Side chains at the interface of a nanobody and a sporulation protein

The surface in question belongs to a sporulation protein from Eubacteriales. It is built mostly of beta strands, with a few loop residues, and it mixes tyrosines, isoleucines and cysteines with polar and charged side chains.

The target, which may be one domain of the full protein: MQLPFNHNSLYDVPDVTPDIKKSSSKITIHDNHIIYIENYKCIISCSDTRILVKTKKNTISINGICLKIEYYCPEELKISGNILYINYE

The starting binder, a nanobody of 124 residues: EVQLLESGGGEVQPGGSLRLSCAASGFTFSLRDMSWYRQAPGKQREWVSTINSDGFPVYAESVKGRFTISRDNAKNTLYLQMSSLRAEDTAVYYCATSDRGRAPINDPDSYDYWGQGTLVTVKP

Modelled complex:
């Protein structure tokens, strides 16, 4: 008599993290050229050297050269350019 | 065909206010990001403000707190309310949009359509 195993997915692990609940902001950086910011509140200001973004907990300062906002919507924004440093303010 | 017509420019004293309008036709206005640019004599075009199709505005640091961009999708009209005007605000103001519906900020070469401009002069 053989015990039944499992189901068709051995590693069916639902992951309910704070990021899935959208309680915090997520920043994704590709090299020094592209930043995605998810779950932000607003764009405070934008210039070619500095972009200020408000989140629930912080203000994020993206600093660089030839910065631009490629697009923004309620869920995310995309910044491109030559990124030098990022500050939390 | 796409047309953008700015109006509302004129002469104003320092500290004064003006409201610019941009009448749009030939495309689905409510689906497009819209921008204001300006060009002072002898200078390159400078981004002023963008309002996306969802109605969310972004401003250049030089105008934040003094200018307000808005849109009326029922009238196909873009607005720029300017207050606390200064001499450095003197320029021809243009509204602009692109074919792709998204308008990158600080990338004027991405804009396919421009109005003819309206002159704003802030007296000394």
């Amino acid at each position: 008599m053989q015990l039944p195993f499992n189901h068709n997915s051995l590693y069916d692990v639902p992951d309910v993290t704070p990021d899935i609940k959208k309680s915090s902001s997520k920043i994704t950086i590709h090299d020094n050229h592209i930043i995605y910011i998810e779950n932000y509140k607003c764009i405070i200001s934008c210039s070619d050297t500095r972009i200020l973004v408000k989140t629930k907990k912080n203000t994020i300062s993206i600093n660089g050269i030839c910065l631009k906002i490629e697009y923004y919507c309620p869920e995310e924004l995309k910044i491109s350019g030559n990124i030098l440093y990022i500050n939390y303010e | 065909e796409v047309q953008l017509l700015e109006s509302g420019g004129g002469e104003v004293q320092p500290g004064g206010s003006l409201r610019l309008s941009c009448a749009a036709s030939g495309f689905t206005f409510s689906l497009r990001d819209m921008s204001w640019y300006r060009q002072a004599p002898g200078k390159q075009r400078e981004w002023v403000s963008t309002i996306n199709s969802d109605g969310f505005p972004v401003y250049a640091e030089s105008v934040k707190g003094r200018f307000t961009i808005s849109r009326d999708n029922a009238k196909n009209t873009l607005y720029l309310q300017m207050s606390s005007l200064r001499a450095e605000d003197t320029a021809v103001y243009y509204c602009a949009t692109s074919d792709r519906g998204r308008a990158p900020i600080n990338d004027p070469d991405s804009y396919d359509y421009w109005g003819q401009g309206t002159l704003v002069t802030v007296k000394p």

The structures here are modelled, and every verdict on binding is a prediction drawn from them, with nothing measured. Numbering is sequential along each chain and follows no antibody scheme. Each step makes one substitution in the baseline, the best design so far.

1. What does I to T at position 51, in the binder's CDR2 loop, do? The starting design has no reliable placement on the target, so I51 has no contacts to assign. Computed binding stays about level, and the baseline stands. The variant's placement is equally uncertain, leaving no structural account of the smaller, more polar side chain.

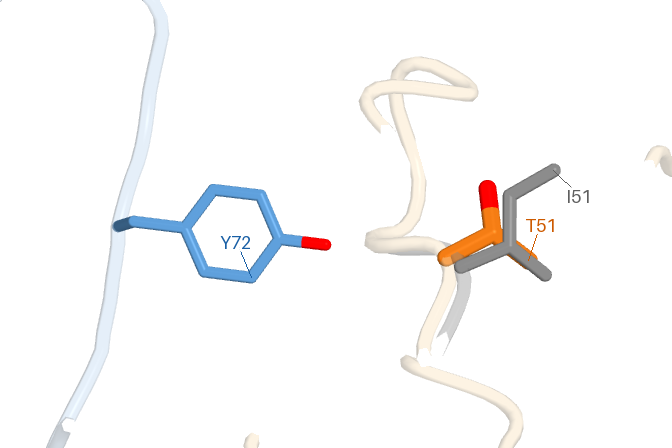
I to T at binder position 51, with the old side chain in gray, the new one in orange and target Y72 in blue. Here and below, any dashes link polar atoms that lie close in one sampled model; only those that persist from model to model count as bonds in the text.

2. How does the binder respond to V to W at position 58, where the CDR2 valine also has no dependable contacts? The variant is a poorer predicted binder and is set aside. Tryptophan may be too bulky here, but without a trustworthy model of the complex that is a guess.

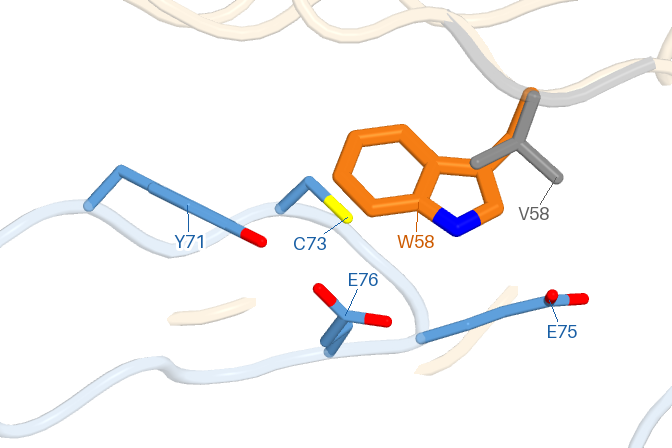
V to W at binder position 58, superimposed, with target Y71, C73, E75 and E76.

3. What comes of reversing a CDR2 charge, with D to R at position 54, whose partners are likewise undefined? Computed binding hardly moves, so aspartate stays. The binder still has no settled position, and little can be inferred about the charge this spot prefers.

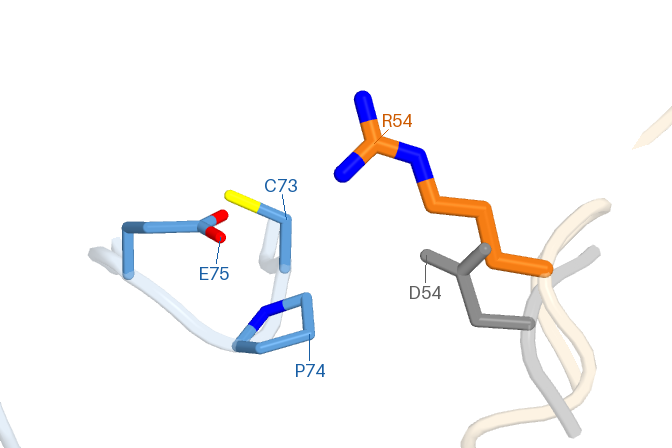
D to R at binder position 54, with target C73, P74 and E75.

4. What about P to F at position 57, another CDR2 residue whose contacts cannot be read? Computed binding goes down, and the baseline keeps its proline. Neither design docks convincingly, so contacts offer no explanation, though proline's restricted backbone may help shape the loop.

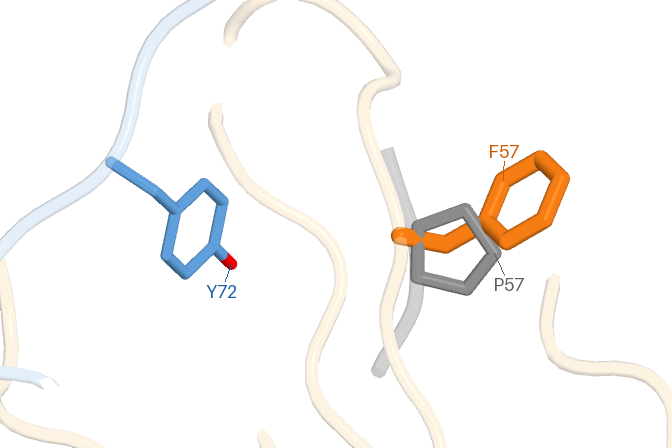
P to F at binder position 57, with target Y72.

5. In CDR3, what follows from I to V at position 105, which trims one carbon from a residue with no assignable contacts? The result is a better predicted binder, and it becomes the baseline. The complex now has a credible arrangement, in which V105 hydrogen-bonds backbone to backbone with target I69 and rests against target I69 and Y72. Both isoleucine and valine suit an extended backbone, so the gain may come from an easier fit for the smaller side chain.

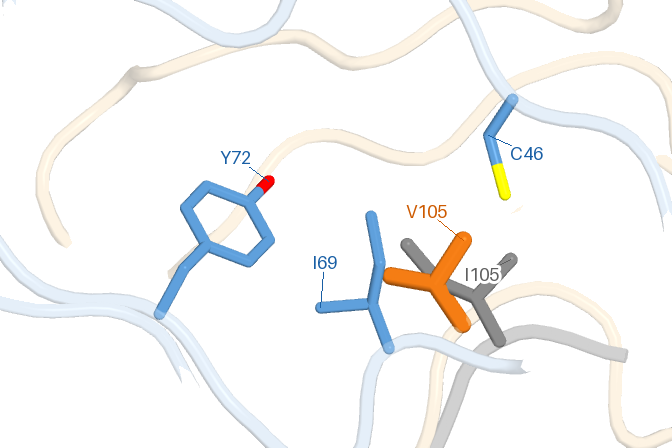
I to V at binder position 105, with target C46, I69 and Y72.

6. What is the effect of A to G at position 103, where alanine only grazes target E70? Computed binding goes up sharply, and glycine is carried forward. It too only brushes E70, but its neighbours change: binder P104 now lies against target K68, and binder N106 gains a hydrogen bond to the backbone of target I69. Binder D107 loses its salt bridge to K68. Glycine allows backbone angles that alanine resists, which probably lets CDR3 settle better along the target.

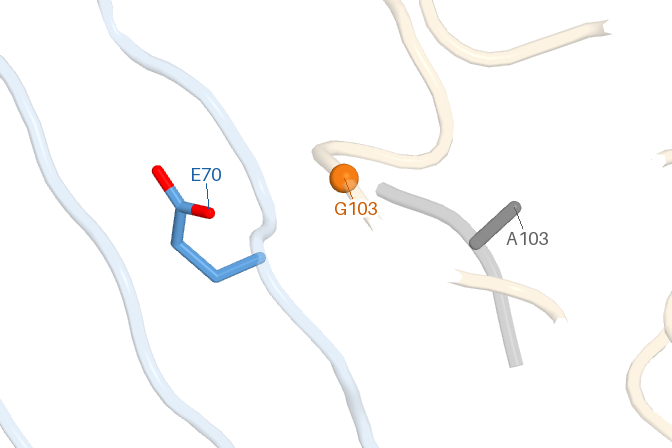
A to G at binder position 103, superimposed, with target E70.

7. Binder N106 hydrogen-bonds to the backbone of target L67 and I69 and leans on K68, so what happens with N to Y at position 106? The variant is a far poorer predicted binder and is dropped. It no longer has a reliable placement. A compact amide can both donate and accept hydrogen bonds close to a backbone, and a long aromatic side chain probably cannot reproduce that geometry.

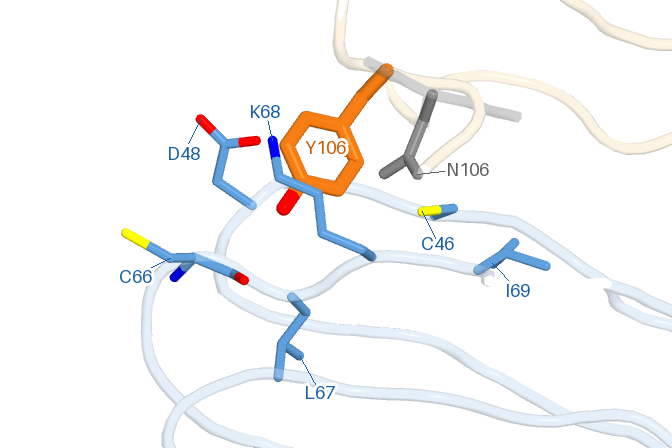
N to Y at binder position 106, superimposed, with target residues including L67, K68 and I69.

8. How does P to K at position 104 fare, given that the proline sits against target K68 and E70? Computed binding goes down steeply, and proline stays. The lysine keeps contact with E70 and forms a salt bridge to it, but no longer touches K68. The new charge pair may be too little to repay the loss of proline's rigidity and packing, especially with the positive K68 nearby.

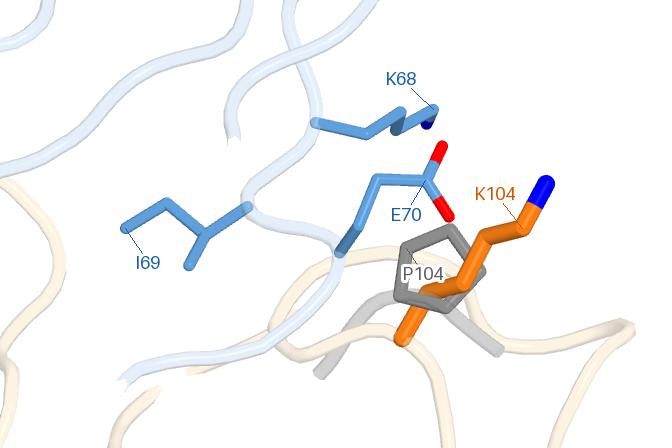
P to K at binder position 104, with target K68, I69 and E70.

9. Back in CDR2, what does N to H at position 52 bring? The asparagine lies against target Y72, bonding through its side chain to the tyrosine's backbone and through its own backbone to the tyrosine's side chain. Histidine makes a much poorer predicted binder, so the baseline holds. The variant cannot be placed with confidence, perhaps because the ring cannot put a hydrogen-bonding group where the amide does.

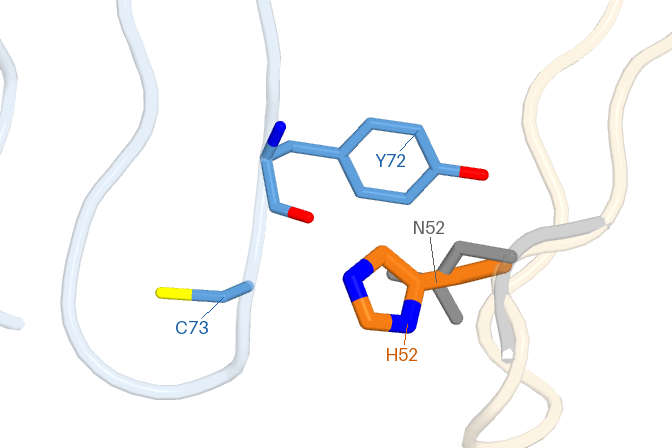
N to H at binder position 52, superimposed, with target Y72 and C73.

10. What if a ring gives way to a flexible chain, with F to M at position 56? The phenylalanine touches target Y72 and P74, and its backbone hydrogen-bonds to Y72. Computed binding goes up, and methionine joins the baseline. It preserves those interactions and also reaches target Y40 and C73. A pliable hydrophobic side chain seems to follow this patch more closely than a flat ring can.

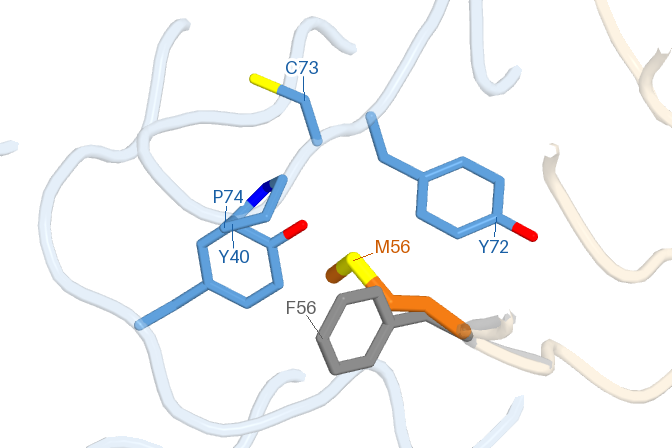
F to M at binder position 56, with target Y40, Y72, C73 and P74.

11. Where does N to D at position 52 lead, when it changes the charge but hardly the shape of the residue bonded to target Y72? Computed binding goes down a long way, and asparagine is retained. No dependable arrangement of the complex emerges. Charged aspartate cannot donate a hydrogen bond and is costly to bury, so the amide's chemistry appears to matter beyond its shape.

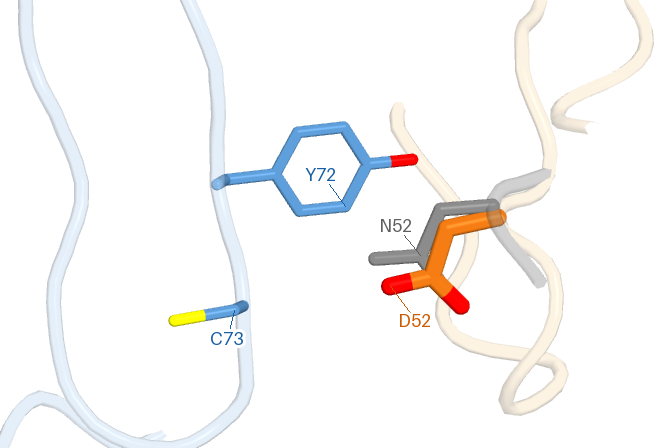
N to D at binder position 52, superimposed, with target Y72 and C73.

12. Binder Y59 pairs backbone to backbone with target C46, so how does Y to I at position 59 turn out? It is about as good a predicted binder, and the baseline keeps tyrosine. Isoleucine maintains the backbone bond and adds contact with target S45, while binder K64 loses touch with target I44. A main-chain interaction can plausibly survive with either side chain, and the packing changes may cancel.

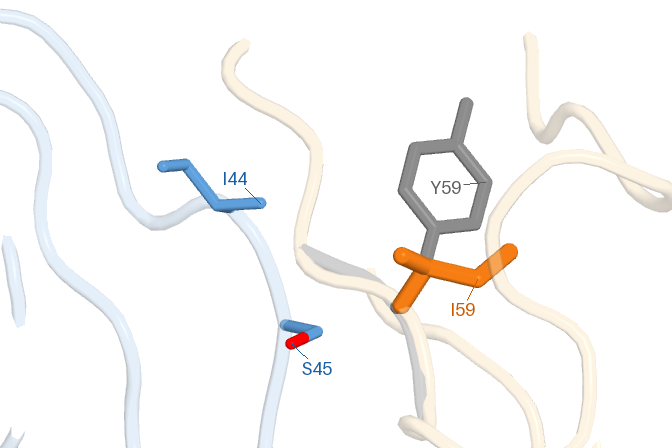
Y to I at binder position 59, with target I44 and S45.

13. What results from N to G at position 52, which removes the side chain that touches target Y72 and bonds to its backbone? This is a far poorer predicted binder, and it is not kept. Glycine's backbone still bonds to Y72, but the side-chain bond and packing vanish, and binder D54 parts from target P74. Since glycine adds neither bulk nor charge, the loss suggests that the amide actively holds CDR2 in place.

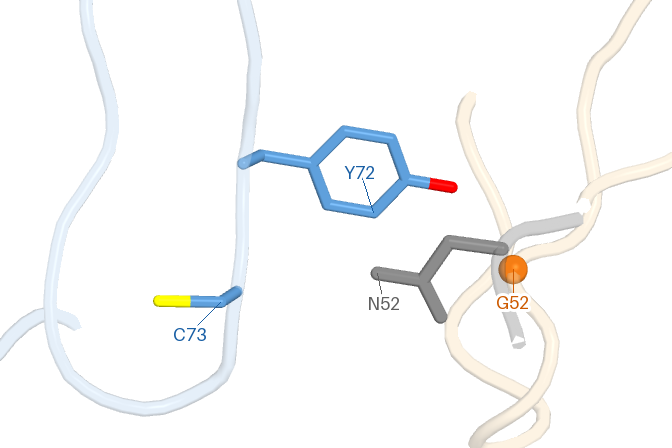
N to G at binder position 52, with target Y72 and C73.

14. How does T to I at position 50 play out, where the threonine's backbone hydrogen-bonds to target Y72? Computed binding is essentially unchanged, and threonine remains. Isoleucine presses against Y72 without that bond, and binder D107 regains its salt bridge with target K68. The exchange of interactions appears to be roughly even.

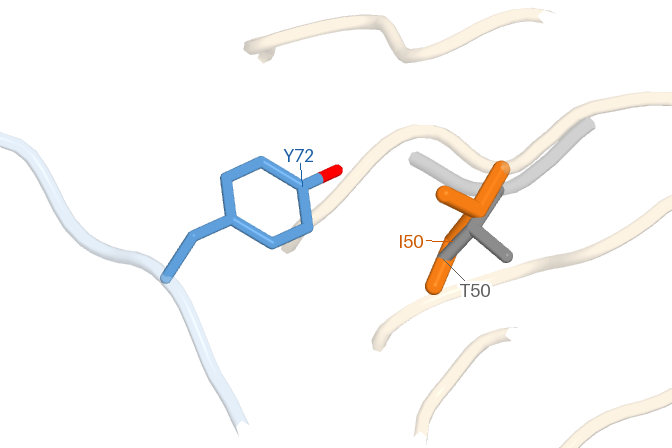
T to I at binder position 50, with target Y72.

15. With binder V58 now nestled against target I43 and Y72, what does V to M at position 58 do? Computed binding goes down markedly, so valine stays. Methionine touches the same residues plus target C46 and I69. The salt bridge from binder D107 to target K68 forms, while binder E61 loses its packing against target S47. The longer side chain may shift the neighbouring interface out of its best fit, a reading consistent with the tryptophan result in step 2.

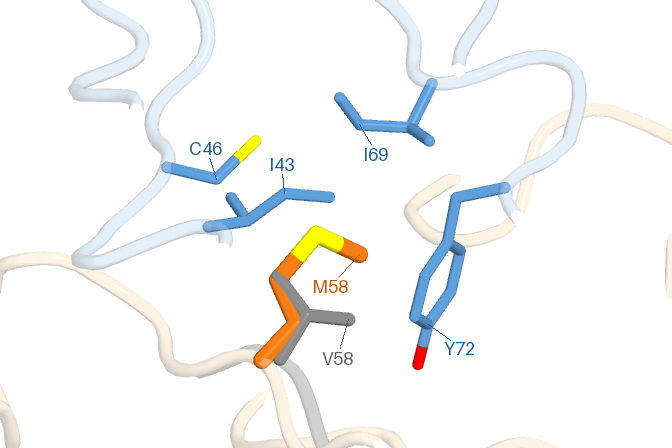
V to M at binder position 58, with target I43, C46, I69 and Y72.

16. What should we expect from R to T at position 102, where the CDR3 arginine lies against target Y71? The variant is neither a better nor a poorer predicted binder to any clear degree, and the baseline stands. Threonine makes no lasting contact with the target, which suggests that the arginine's contact with Y71 contributes little.

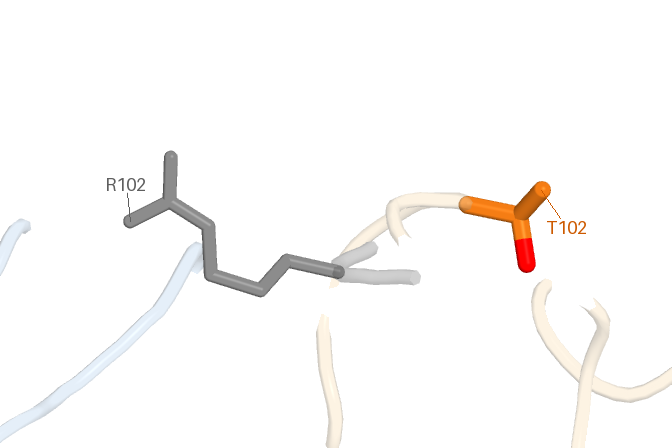
R to T at binder position 102, superimposed, with no target residue near enough to draw.

17. And what of N to P at position 52, where asparagine engages target Y72 through both backbone and side chain? Computed binding goes down heavily, and asparagine keeps its place. The modelled complex loses its defined arrangement. Proline constrains the backbone and removes its NH, but the likelier common cause is the missing side-chain amide, which histidine, aspartate and glycine also lack.

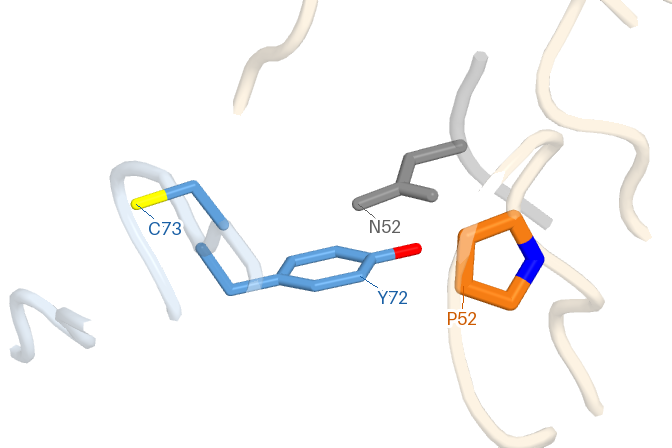
N to P at binder position 52, superimposed, with target Y72 and C73.

The best design overall is the baseline set in step 10, a far better predicted binder than the start, with a confidently modelled interface. It carries I to V at position 105, A to G at position 103 and F to M at position 56.

Its sequence: EVQLLESGGGEVQPGGSLRLSCAASGFTFSLRDMSWYRQAPGKQREWVSTINSDGMPVYAESVKGRFTISRDNAKNTLYLQMSSLRAEDTAVYYCATSDRGRGPVNDPDSYDYWGQGTLVTVKP

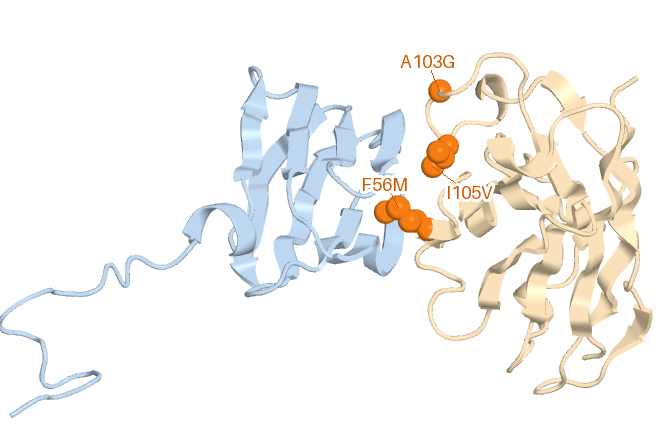
The whole final complex, with the target in pale blue, the binder in pale orange and the side chains that differ from the start as orange spheres.

What, then, does this target want from a binder? The predictions favor a close fit around target Y72, which binder T50, N52, M56, V58 and V105 all engage. Position 52 calls for asparagine, whose amide reaches the target backbone. Position 56 does better with flexible, hydrophobic methionine, spread across target Y40, Y72, C73 and P74. Positions 58 and 105 favor compact valine over the larger residues tried.

Along target L67 to E70, the predictions favor a CDR3 with glycine at 103, probably for its backbone freedom, proline at 104 for packing, and asparagine at 106 for hydrogen bonds to the target's main chain. Across the site, binder Y59 and E61 pair with the backbone of target C46. The framework residues W47, E61 and K64 help cover this region, with E61 forming a salt bridge to target R50, although no step tests them. Binder positions 50, 59 and 102 each tolerate the one alternative tried.

The changes to avoid, on these predictions, are replacing the amides at 52 and 106, adding bulk at 58, and giving up proline for lysine at 104 or, with less structural support, for phenylalanine at 57. An added salt bridge or a wider spread of contacts is not enough to justify a substitution, since either can accompany a large fall in computed binding.